# Reworking a nanobody against an EthD family reductase

The target is an EthD family reductase from unclassified *Desulfovibrio*; the sequence may be one domain of it. The binder is a nanobody, and residues are numbered sequentially along each chain shown.

Target sequence: MALKVIISYDGTGKDRFDRGYYCKNHIPHVRRVWEPFGLLDIRPFFPGIEREAQGTICISQCVFKDKAAMEAAFAAPGTQELMDDIPNFTDLPMQAGILSAMES

Starting nanobody: QVQLQESGGGLVQPGGSLRLSCAASGLTAYNYYMSWYRQAPGKERELVATTYNNLFGTQYADSVKGRFTISRDNAKNTVSLQMNSLKPEDTAVYYCNLRVLPRGGKEDYWGQGTQVTVSS

Backbone model:
């Protein structure tokens, strides 16, 4: 059963978040580290917020083939490289949530 | 100035359990790892466990996998190490480590250590 993980960064439009680096460098790095463990897709989104407003300024949706794949990816040594890369695009803390699949 | 305070060390019999705790104060960074290292007499300091958060970046030394569990309380900037099925070879001074990930570099902070002794 495919599993979704939401990665987000909260802040304002004044907070540093290098979208170019994120999309062109960080996201490809995530794919290199996690695709061998069953990452099926990762897509970044940049919600529109007013410059002064507090809110979510970046969301990335990750899709893994199953829970075991996600757990292996999160424990992989290469995942530390992904966390080490965060300062290259933001000073904001990374937040993550695991979404359960909905059965219809 | 980041300061780390360990607690929970002690003397325990083989097969026993201990829970180590480490509290960080003076921390202003948002992105950091918390880790436990240990050093036995006459040996080099070795990584025991590390975590970025409870979902990501968790690694264990092979010698402790399945027996030790690292966990982190981000609201309190506290990391714990649950040590089960302890063996004499786990005897060491255990050190808390915090690695801050500043842009362009990394900064490590260390606690003073807490003694764990596993003996009959």
């Amino acid at each position: 059963m495919a599993l979704k993980v939401i990665i987000s960064y909260d802040g304002t439009g004044k907070d540093r978040f290098d979208r170019g680096y994120y999309c062109k460098n960080h996201i490809p790095h995530v794919r290199r580290v996690w695709e061998p463990f069953g990452l099926l897709d990762i897509r970044p989104f940049f919600p529109g917020i007013e410059r002064e407003a507090q809110g979510t300024i970046c969301i990335s949706q990750c899709v893994f083939k199953d829970k075991a794949a996600m757990e292996a990816a999160f424990a992989a040594p290469g995942t530390q490289e992904l966390m080490d890369d965060i300062p290259n695009f933001t000073d904001l803390p990374m937040q993550a949530g695991i979404l359960s699949a909905m059965e219809s | 100035q980041v300061q780390l305070q360990e607690s929970g060390g002690g003397l325990v019999q083989p097969g026993g359990s201990l829970r180590l705790s480490c509290a960080a104060s003076g921390l202003t960074a948002y992105n950091y790892y918390m880790s436990w290292y240990r050093q036995a007499p006459g040996k080099e300091r070795e990584l025991v466990a590390t975590t970025y958060n409870n979902l990501f970046g968790t690694q264990y030394a092979d010698s402790v996998k399945g027996r030790f569990t690292i966990s982190r309380d981000n609201a309190k900037n506290t990391v714990s190490l649950q040590m089960n099925s302890l063996k004499p070879e786990d005897t060491a001074v255990y050190y808390c480590n915090l690695r801050v990930l500043p842009r362009g570099g990394k900064e490590d902070y260390w606690g003073q250590g807490t003694q764990v002794t596993v003996s009959s």

The structures and the outcomes below are all computed; no measured affinity stands behind any of them.

## Leucine 55 to valine, phenylalanine 56 to tyrosine, arginine 103 to tyrosine

This variant makes two changes in CDR2, leucine 55 to valine and phenylalanine 56 to tyrosine, and one in CDR3, arginine 103 to tyrosine. If all three are made, predicted binding to the target is likely to be poorer, so the starting design remains the running best.

In that design, the binder's Leu55 lies against the target's Phe74 and Ala96. Phe56 reaches a greasy patch that includes Ile7, Trp34, Phe74 and Met83. Arg103 touches Pro87 but also sits near the target's Arg16, a like charge. The model gives no reliable placement for the three replacements. One plausible reading is that a smaller residue 55 and a more polar residue 56 suit this patch less well, though the changes cannot be separated.

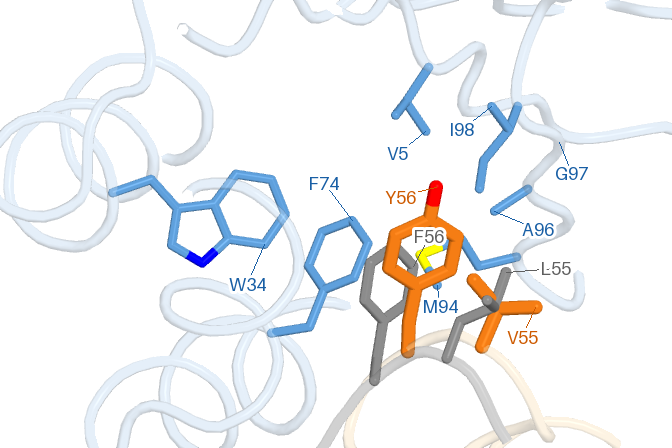
Leucine 55 to valine and phenylalanine 56 to tyrosine, with the target's Phe74, Met94 and Ala96 among the residues drawn; old side chains are gray, new ones orange and target residues blue. In every panel, a dashed line is a polar contact in that particular model; the discussion ignores those that don't recur across predictions.

## Asparagine 54 to phenylalanine, lysine 106 to arginine

Here asparagine 54 in CDR2 becomes phenylalanine, and lysine 106 in CDR3 becomes arginine. For the binder carrying both, the modelled association with the target is favored over the running best, and this variant takes its place.

Asn54 had no lasting contact with the target; Phe54 lies against Met83 and Met94. Lys106 only grazed Asp84, whereas Arg106 forms a salt bridge with it. The likely gain is a large aromatic ring set among methionines, plus a firmer charge pairing. The whole binder also shifts, however, and Tyr52 picks up a hydrogen bond to the backbone of Gln80, so the credit is shared.

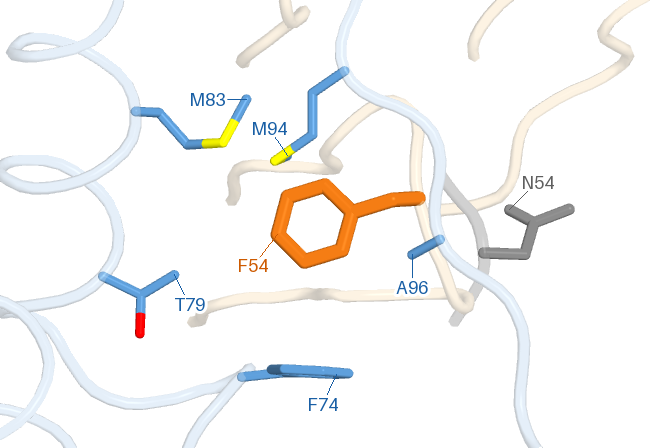
Asparagine 54 to phenylalanine, with the target's Phe74, Thr79, Met83, Met94 and Ala96, the old binder laid onto the new pose.

## Arginine 103 to glycine, glutamate 107 to tyrosine

Both changes are in CDR3: arginine 103 to glycine and glutamate 107 to tyrosine. Once they are introduced, the predicted interaction between this binder and the target weakens greatly, and the running best is kept.

Arg103 had been resting on the target's Arg16 despite the like charge, while its own backbone hydrogen-bonded to Asp91. Glu107 had no stable contact. Neither new residue can be placed with confidence, so the model does not show what went wrong. Loss of the arginine side chain's contact may contribute, but the pair cannot be untangled here.

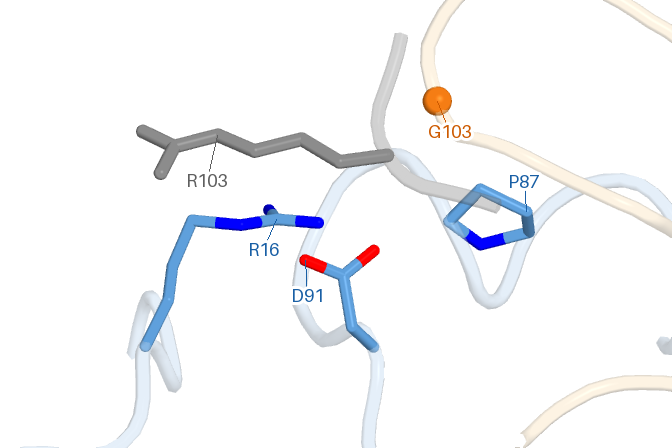
Arginine 103 to glycine, with the target's Arg16, Pro87 and Asp91.

## Glycine 57 to alanine, proline 102 to valine, arginine 103 to glycine

This variant combines glycine 57 to alanine in CDR2 with proline 102 to valine and arginine 103 to glycine in CDR3. The predicted interaction it makes gains strength over the running best, and all three changes are carried forward.

Ala57 now rests on the target's Phe74, which Gly57 only brushed. Val102 keeps the same light touch on Pro87 and Asp91 that Pro102 had. Gly103 gives up the contact with Arg16, yet its backbone still hydrogen-bonds to Asp91. Removing a positive charge from beside Arg16 probably helps. The same glycine came with a large predicted loss in the previous variant, so its value seems to depend on its companions.

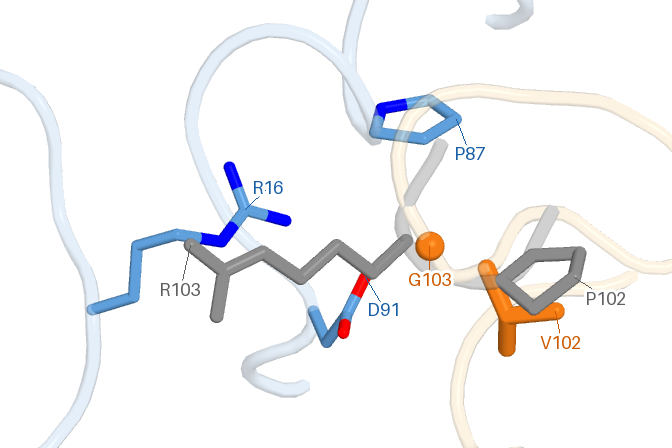
Arginine 103 to glycine and proline 102 to valine, with the target's Arg16, Pro87 and Asp91.

## Tyrosine 33 to lysine, phenylalanine 54 to valine, leucine 101 to isoleucine

One change falls in each binding loop: tyrosine 33 to lysine in CDR1, phenylalanine 54 to valine in CDR2 and leucine 101 to isoleucine in CDR3. Together they appear strongly detrimental to predicted binding, and the running best stands.

Tyr33 had lain against Gln80 and Asp84 and hydrogen-bonded to Asp84; Lys33 keeps only a hydrogen bond to Gln80. Phe54 had covered Met83, Ile86 and Met94, but Val54 reaches Met94 alone. Residue 101 moves from Pro87 to Met83. The loss of two aromatic rings is the likeliest common thread, although the share owed to each change is unknown.

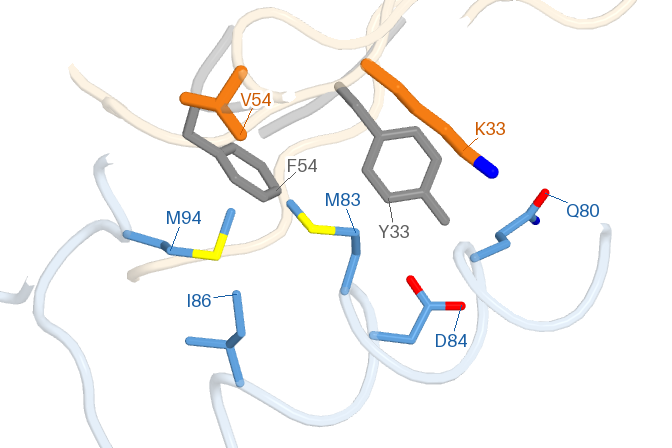
Phenylalanine 54 to valine and tyrosine 33 to lysine, with the target's Gln80, Met83, Asp84, Ile86 and Met94.

## Phenylalanine 56 to methionine, glutamate 107 to tyrosine

Phenylalanine 56 in CDR2 becomes methionine, and glutamate 107 in CDR3 becomes tyrosine. If both changes are made, predicted binding to the target is likely to be better, and this variant becomes the running best.

The contacts do not explain why. Phe56 had rested on Met70, Phe74, Ala96 and Ile98, whereas Met56 makes only slight contact with Phe74. Residue 107 has no steady contact with the target before or after. Methionine is at least still nonpolar, which fits its surroundings, but the source of the gain stays open.

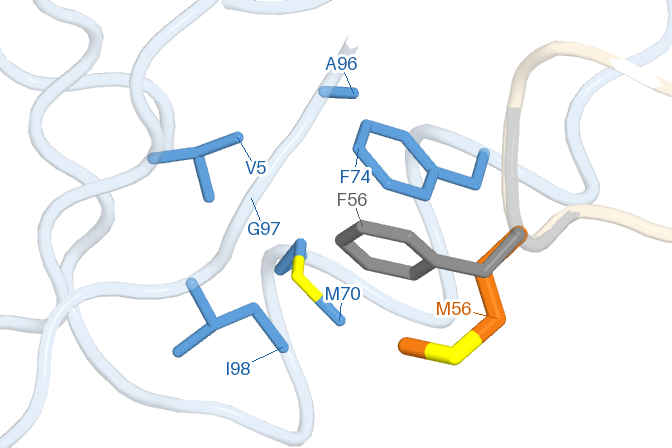
Phenylalanine 56 to methionine, with the target's Met70, Phe74, Ala96 and Ile98 among the residues drawn.

## Leucine 101 to isoleucine, valine 102 to phenylalanine

These neighbors in CDR3 change together: leucine 101 to isoleucine and valine 102 to phenylalanine. For the binder carrying both, the modelled association with the target is strongly disfavored relative to the running best, which is retained.

Ile101 holds the old contact with Pro87 and adds Met83, so residue 101 loses nothing visible. Phe102 still touches Asp91 lightly but no longer Pro87. Elsewhere, Tyr33 no longer lies against Asp84, and Phe54 no longer meets Ile86. A bulky ring at 102 may be hard to fit and may disturb its surroundings, though this variant cannot clear isoleucine 101 of blame.

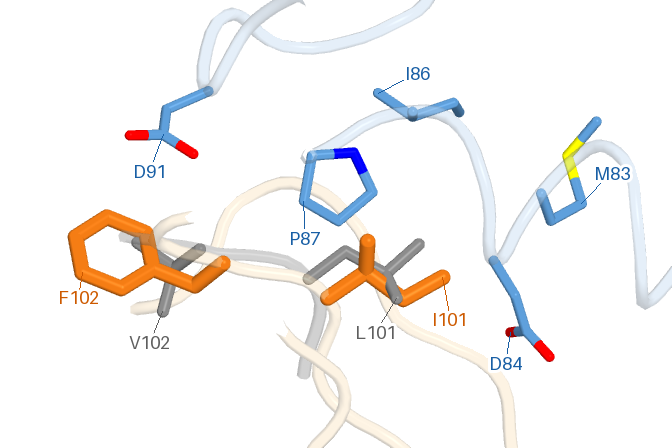
Leucine 101 to isoleucine and valine 102 to phenylalanine, with the target's Met83, Asp84, Ile86, Pro87 and Asp91.

## Tyrosine 33 to serine, glycine 105 to tyrosine

Tyrosine 33 in CDR1 becomes serine, and glycine 105 in CDR3 becomes tyrosine. Once these are introduced, the predicted interaction between this binder and the target weakens sharply, so neither is kept.

Tyr33 had covered Gln80 and Asp84 and hydrogen-bonded to Asp84. Ser33 makes no lasting contact at all. Tyr105, for all its added size, merely grazes Pro87, much as the glycine did. The likely cost is at position 33, where a small side chain replaces a large aromatic one, but a burden from Tyr105 cannot be excluded.

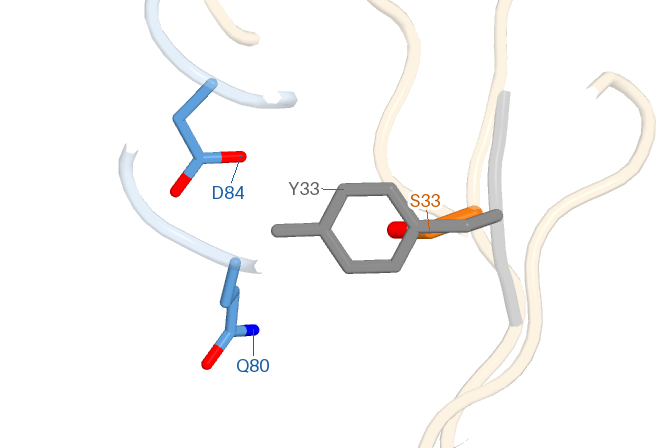
Tyrosine 33 to serine, with the target's Gln80 and Asp84.

## Phenylalanine 54 to asparagine, alanine 57 to glycine

Both changes are in CDR2, and both restore the starting residue: phenylalanine 54 to asparagine and alanine 57 to glycine. The predicted interaction this variant makes loses strength against the running best, which is unchanged.

Asn54 has no steady partner where Phe54 had met Met83, Ile86 and Met94. Gly57 only skims Phe74, Thr79 and Gln80, whereas Ala57 had rested on Phe74. Met56 gains contacts with Trp34 and Phe74, evidently without making up the difference. Polar asparagine is a poor match for the methionines here, which probably accounts for part of the loss.

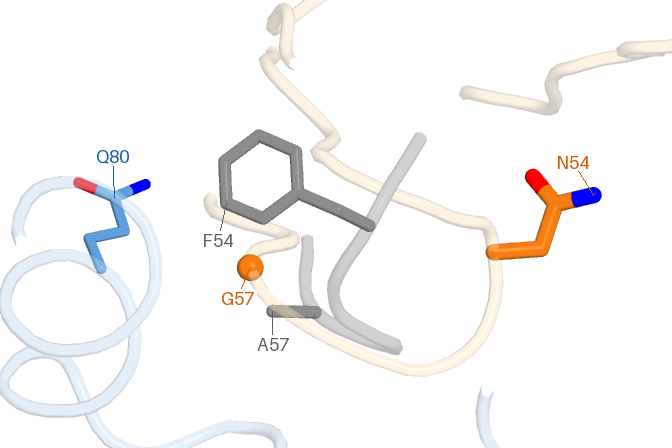
Phenylalanine 54 to asparagine and alanine 57 to glycine, with the target's Gln80, the old binder laid onto the new pose.

## Tyrosine 33 to phenylalanine, threonine 58 to arginine, leucine 101 to proline

This variant changes tyrosine 33 to phenylalanine in CDR1, threonine 58 to arginine in CDR2 and leucine 101 to proline in CDR3. The three appear strongly detrimental to predicted binding, and the running best is left alone.

None of the new residues has a dependable position in the model. Phenylalanine keeps the ring of Tyr33 but lacks the hydroxyl, so it cannot repeat the side chain's hydrogen bond to Asp84. That may be one cost. Thr58 had only brushed Phe74 and Ala75, and Leu101 had rested on Pro87; changes there could matter just as much.

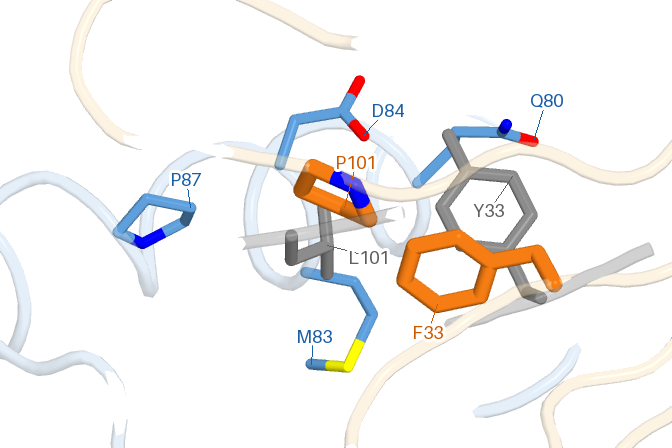
Tyrosine 33 to phenylalanine and leucine 101 to proline, with the target's Gln80, Met83, Asp84 and Pro87.

## Glutamine 59 to leucine, arginine 99 to lysine

Glutamine 59 in CDR2 becomes leucine, and arginine 99 in CDR3 becomes lysine. If both changes are made, predicted binding to the target is likely to be comparable, and the running best is not replaced.

Gln59 had hydrogen-bonded to the backbone of Phe74 and rested on Ala75; Leu59 turns to Pro77 instead. Arg99 gives up a salt bridge with Asp84, and Lys99 only grazes Gln80. Tyr52, meanwhile, gains Thr79 and a hydrogen bond to the backbone of Gln80. These new contacts may offset the lost ones.

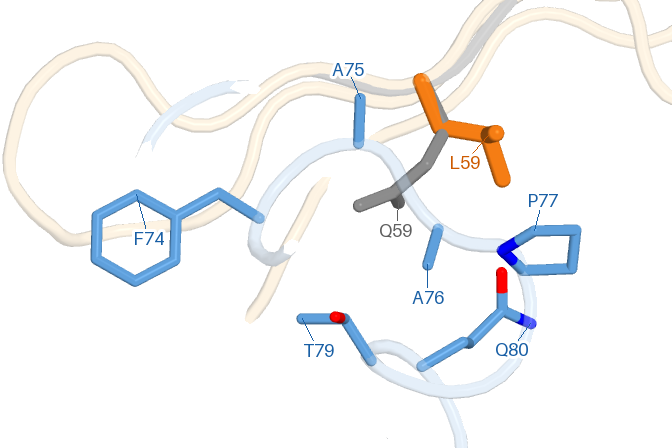
Glutamine 59 to leucine, with the target's Phe74, Ala75, Ala76, Pro77, Thr79 and Gln80.

## Threonine 58 to isoleucine, arginine 106 to histidine

Threonine 58 in CDR2 becomes isoleucine, and arginine 106 in CDR3 becomes histidine. For the binder carrying both, the modelled association with the target is strongly disfavored relative to the running best, which is kept.

Arg106 had formed a salt bridge with Asp84, while Thr58 had only light contact with Phe74 and Ala75. Neither replacement is placed convincingly. Histidine is smaller than arginine and less reliably charged, so a weaker hold on Asp84 is a reasonable suspicion. The part played by isoleucine 58 is unknown.

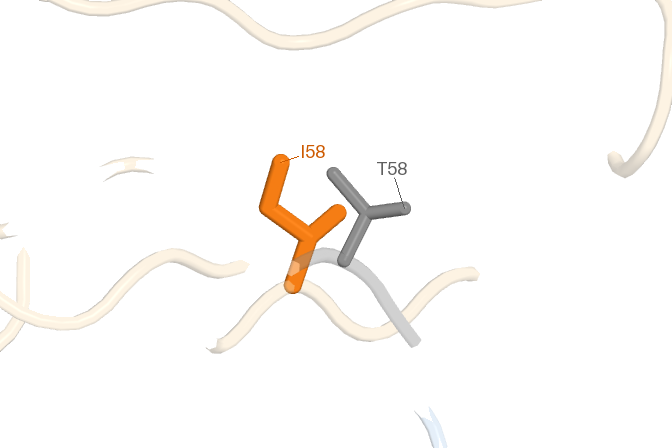
Threonine 58 to isoleucine, with no target residue close enough to be drawn.

## Tyrosine 52 to phenylalanine, glycine 104 to proline, arginine 106 to lysine

Tyrosine 52 in CDR2 becomes phenylalanine, while in CDR3 glycine 104 becomes proline and arginine 106 becomes lysine. Once these are introduced, the predicted interaction between this binder and the target weakens severely, and none is carried forward.

Tyr52 had rested on Met83, Gly104 had lightly touched Arg16, Pro87, Asn88 and Asp91, and Arg106 had paired with Asp84. The model is unsure where all three new residues go. Proline is much more rigid than glycine, so it may force this loop out of shape, but the other two changes remain possible causes.

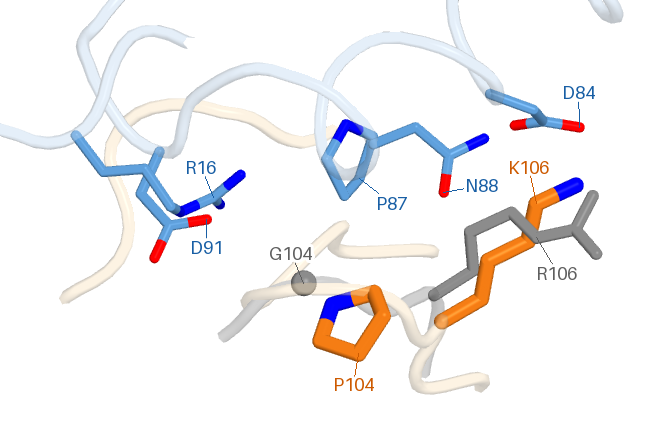
Arginine 106 to lysine and glycine 104 to proline, with the target's Arg16, Asp84, Pro87, Asn88 and Asp91, the variant laid onto the earlier design's pose.

## Arginine 99 to serine, valine 102 to alanine

Both changes are in CDR3: arginine 99 to serine and valine 102 to alanine. The predicted interaction made by this variant keeps the strength of the running best, which stays in place.

Ser99 has no steady contact, so the salt bridge from Arg99 to Asp84 is gone. Ala102 touches Pro87 and Asp91 as lightly as Val102 did. Leu101 gains contact with Met83. The charge pairing at 99 therefore seems dispensable, perhaps because Arg106 is still available near Asp84.

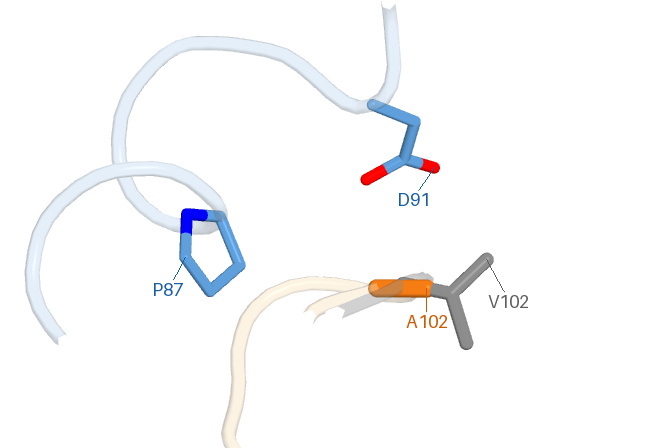
Valine 102 to alanine, with the target's Pro87 and Asp91.

## Arginine 99 to serine, glycine 103 to phenylalanine

Arginine 99 becomes serine once more, now alongside glycine 103 to phenylalanine, also in CDR3. The pair appears strongly detrimental to predicted binding, and the running best holds.

Gly103 had hydrogen-bonded through its backbone to Asp91; Phe103 has no trustworthy position. Serine 99 came at no clear predicted cost beside alanine 102, so suspicion falls on phenylalanine 103. Its bulk may not fit where glycine sat, although an interplay between the two changes is possible.

## Tyrosine 30 to lysine, methionine 34 to tryptophan, threonine 58 to serine

Tyrosine 30 becomes lysine and methionine 34 becomes tryptophan, both in CDR1, while threonine 58 in CDR2 becomes serine. If all three are made, predicted binding to the target is likely to be better, and this variant becomes the running best.

The changed residues barely alter their own contacts. Lys30 rests on Pro93 as Tyr30 did, residue 34 has no steady contact either way, and Ser58 touches Phe74 and Ala75 as lightly as threonine. The visible gains are elsewhere: Tyr33 reaches Met83, and Tyr52 gains Thr79 and a hydrogen bond to the backbone of Gln80. A small resettling of the loops may be the cause, but no single change can be credited.

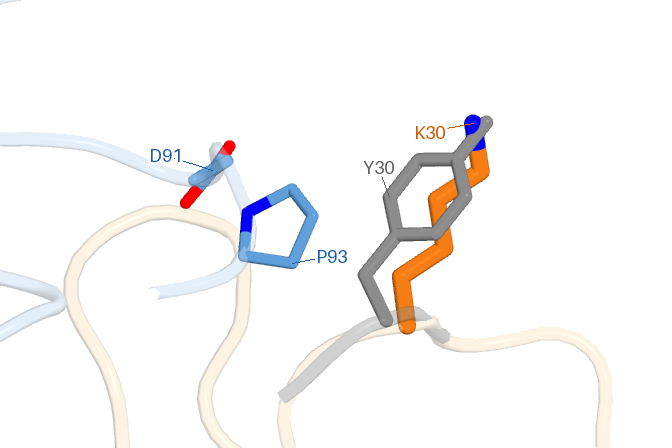
Tyrosine 30 to lysine, with the target's Asp91 and Pro93.

## Tyrosine 52 to arginine, phenylalanine 54 to leucine, serine 58 to glycine

All three changes are in CDR2: tyrosine 52 to arginine, phenylalanine 54 to leucine and serine 58 to glycine. For the binder carrying them, the modelled association with the target is strongly disfavored relative to the running best, which is retained.

Tyr52 had covered Thr79, Gln80 and Met83, and Phe54 had covered Phe74, Met83, Met94 and Ala96. Ser58 contributed little contact. The replacements have no settled pose. Putting a charged arginine close to Met83, and losing a ring at 54, are both plausible costs.

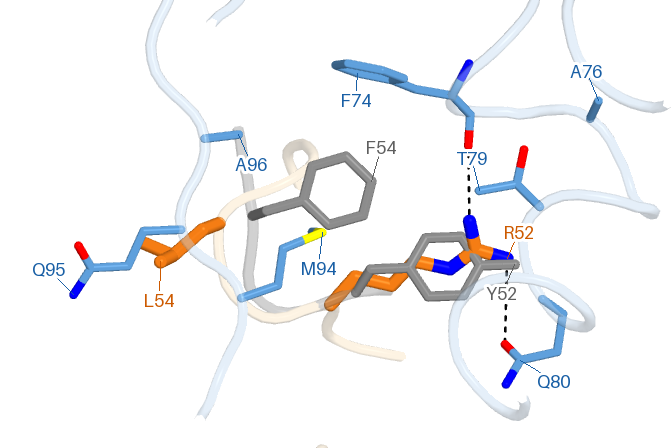
Phenylalanine 54 to leucine and tyrosine 52 to arginine, with the target's Phe74, Thr79, Gln80, Met94 and Ala96 among the residues drawn.

## Tyrosine 33 to lysine, tyrosine 52 to arginine, leucine 101 to phenylalanine

Tyrosine 33 in CDR1 becomes lysine, tyrosine 52 in CDR2 becomes arginine and leucine 101 in CDR3 becomes phenylalanine. Once these are introduced, the predicted interaction between this binder and the target weakens drastically, and the running best is untouched.

Tyr33 and Tyr52 had together covered Gln80 and Met83, with hydrogen bonds to Asp84 and to the backbone of Gln80. Leu101 had rested on Pro87. No replacement is positioned with confidence. Swapping two aromatic residues for flexible charged ones probably costs contact with this helix, while the effect of phenylalanine 101 stays hidden.

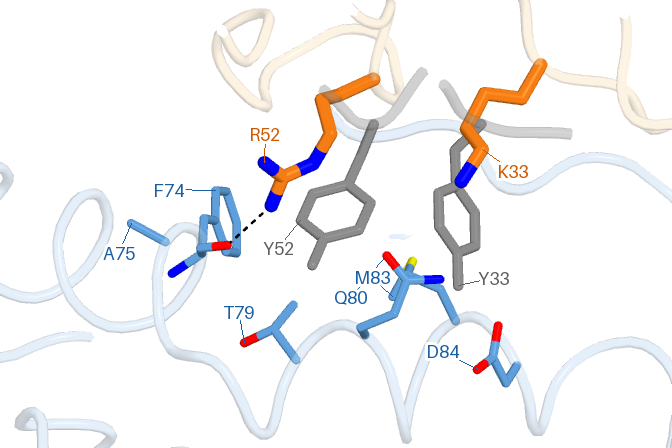
Tyrosine 52 to arginine and tyrosine 33 to lysine, with the target's Phe74, Ala75, Thr79, Gln80, Met83 and Asp84.

## Lysine 30 to methionine, arginine 106 to histidine

Lysine 30 in CDR1 becomes methionine, and arginine 106 in CDR3 becomes histidine. The predicted interaction made by this variant loses strength against the running best, so both changes are dropped.

Met30 still rests on Pro93, as Lys30 did. His106 has no steady contact, whereas Arg106 had lain against Asp84. Phe54 also lets go of Phe74 and Ala96 while gaining Ile86. The shorter histidine probably reaches Asp84 less well, though methionine 30 may contribute to the loss.

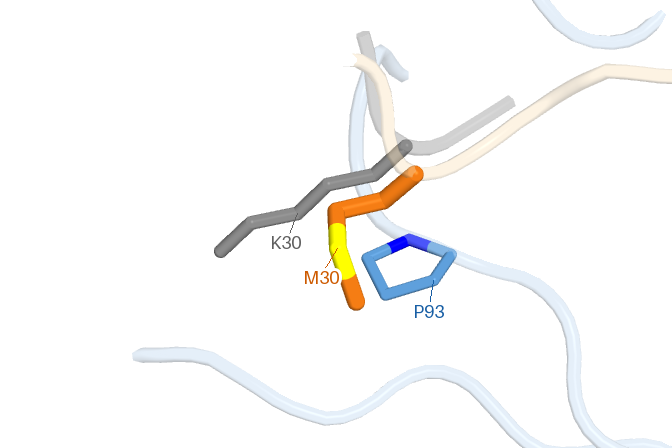
Lysine 30 to methionine, with the target's Pro93.

## The final design

The overall best is the variant with lysine 30, tryptophan 34 and serine 58. It also carries the earlier phenylalanine 54, methionine 56, alanine 57, valine 102, glycine 103, arginine 106 and tyrosine 107. Its predicted binding is far better than that of the starting design, and its modelled interface is confident.

Final nanobody: QVQLQESGGGLVQPGGSLRLSCAASGLTAKNYYWSWYRQAPGKERELVATTYNFLMASQYADSVKGRFTISRDNAKNTVSLQMNSLKPEDTAVYYCNLRVLVGGGRYDYWGQGTQVTVSS

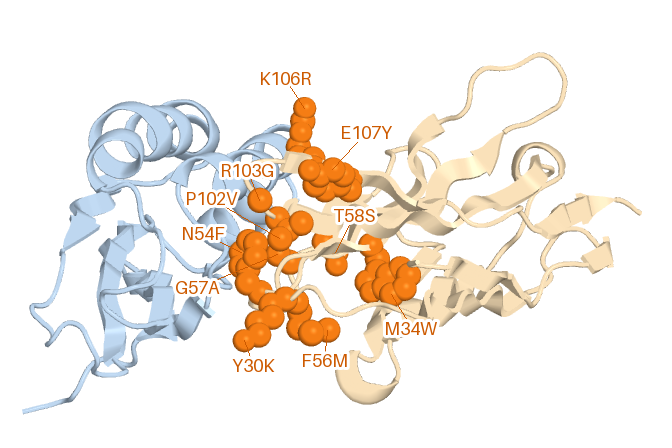
The whole final complex, with the target in pale blue, the binder in pale orange and the side chains that differ from the start as orange spheres.

## What this target wants from a binder

The predictions favor aromatic side chains over the target's helical surface around Gln80, Met83 and Asp84. Tyrosine is the safest choice at binder positions 33 and 52. Every replacement tried there came with a large predicted loss, though always alongside other changes. Position 54 favors phenylalanine, which can cover Met83 and Met94; asparagine, valine and leucine all fared worse in combination.

Next to that patch, the target's Phe74 and Ala96 call for modest nonpolar side chains. Leucine 55 and alanine 57 fit this description, and methionine 56 is accepted despite its slight contact.

Asp84 favors a positive partner, and arginine 106 is the best supported. Histidine and lysine there accompanied losses, while arginine 99 could become lysine or serine with little predicted change.

Near Pro87 and Asp91, CDR3 seems to want leucine at 101, a small side chain at 102 and glycine at 103. Phenylalanine at 102 or 103 is best avoided, as is proline at 104, though none was tested alone. Glycine 103 itself did well only in the right company.

Position 30 looks forgiving, since tyrosine, lysine and methionine all rest on Pro93. Position 59 also tolerates leucine. The gains that came with methionine 56, tyrosine 107 and tryptophan 34 are not explained by their contacts, so they are better treated as observations about this design than as rules.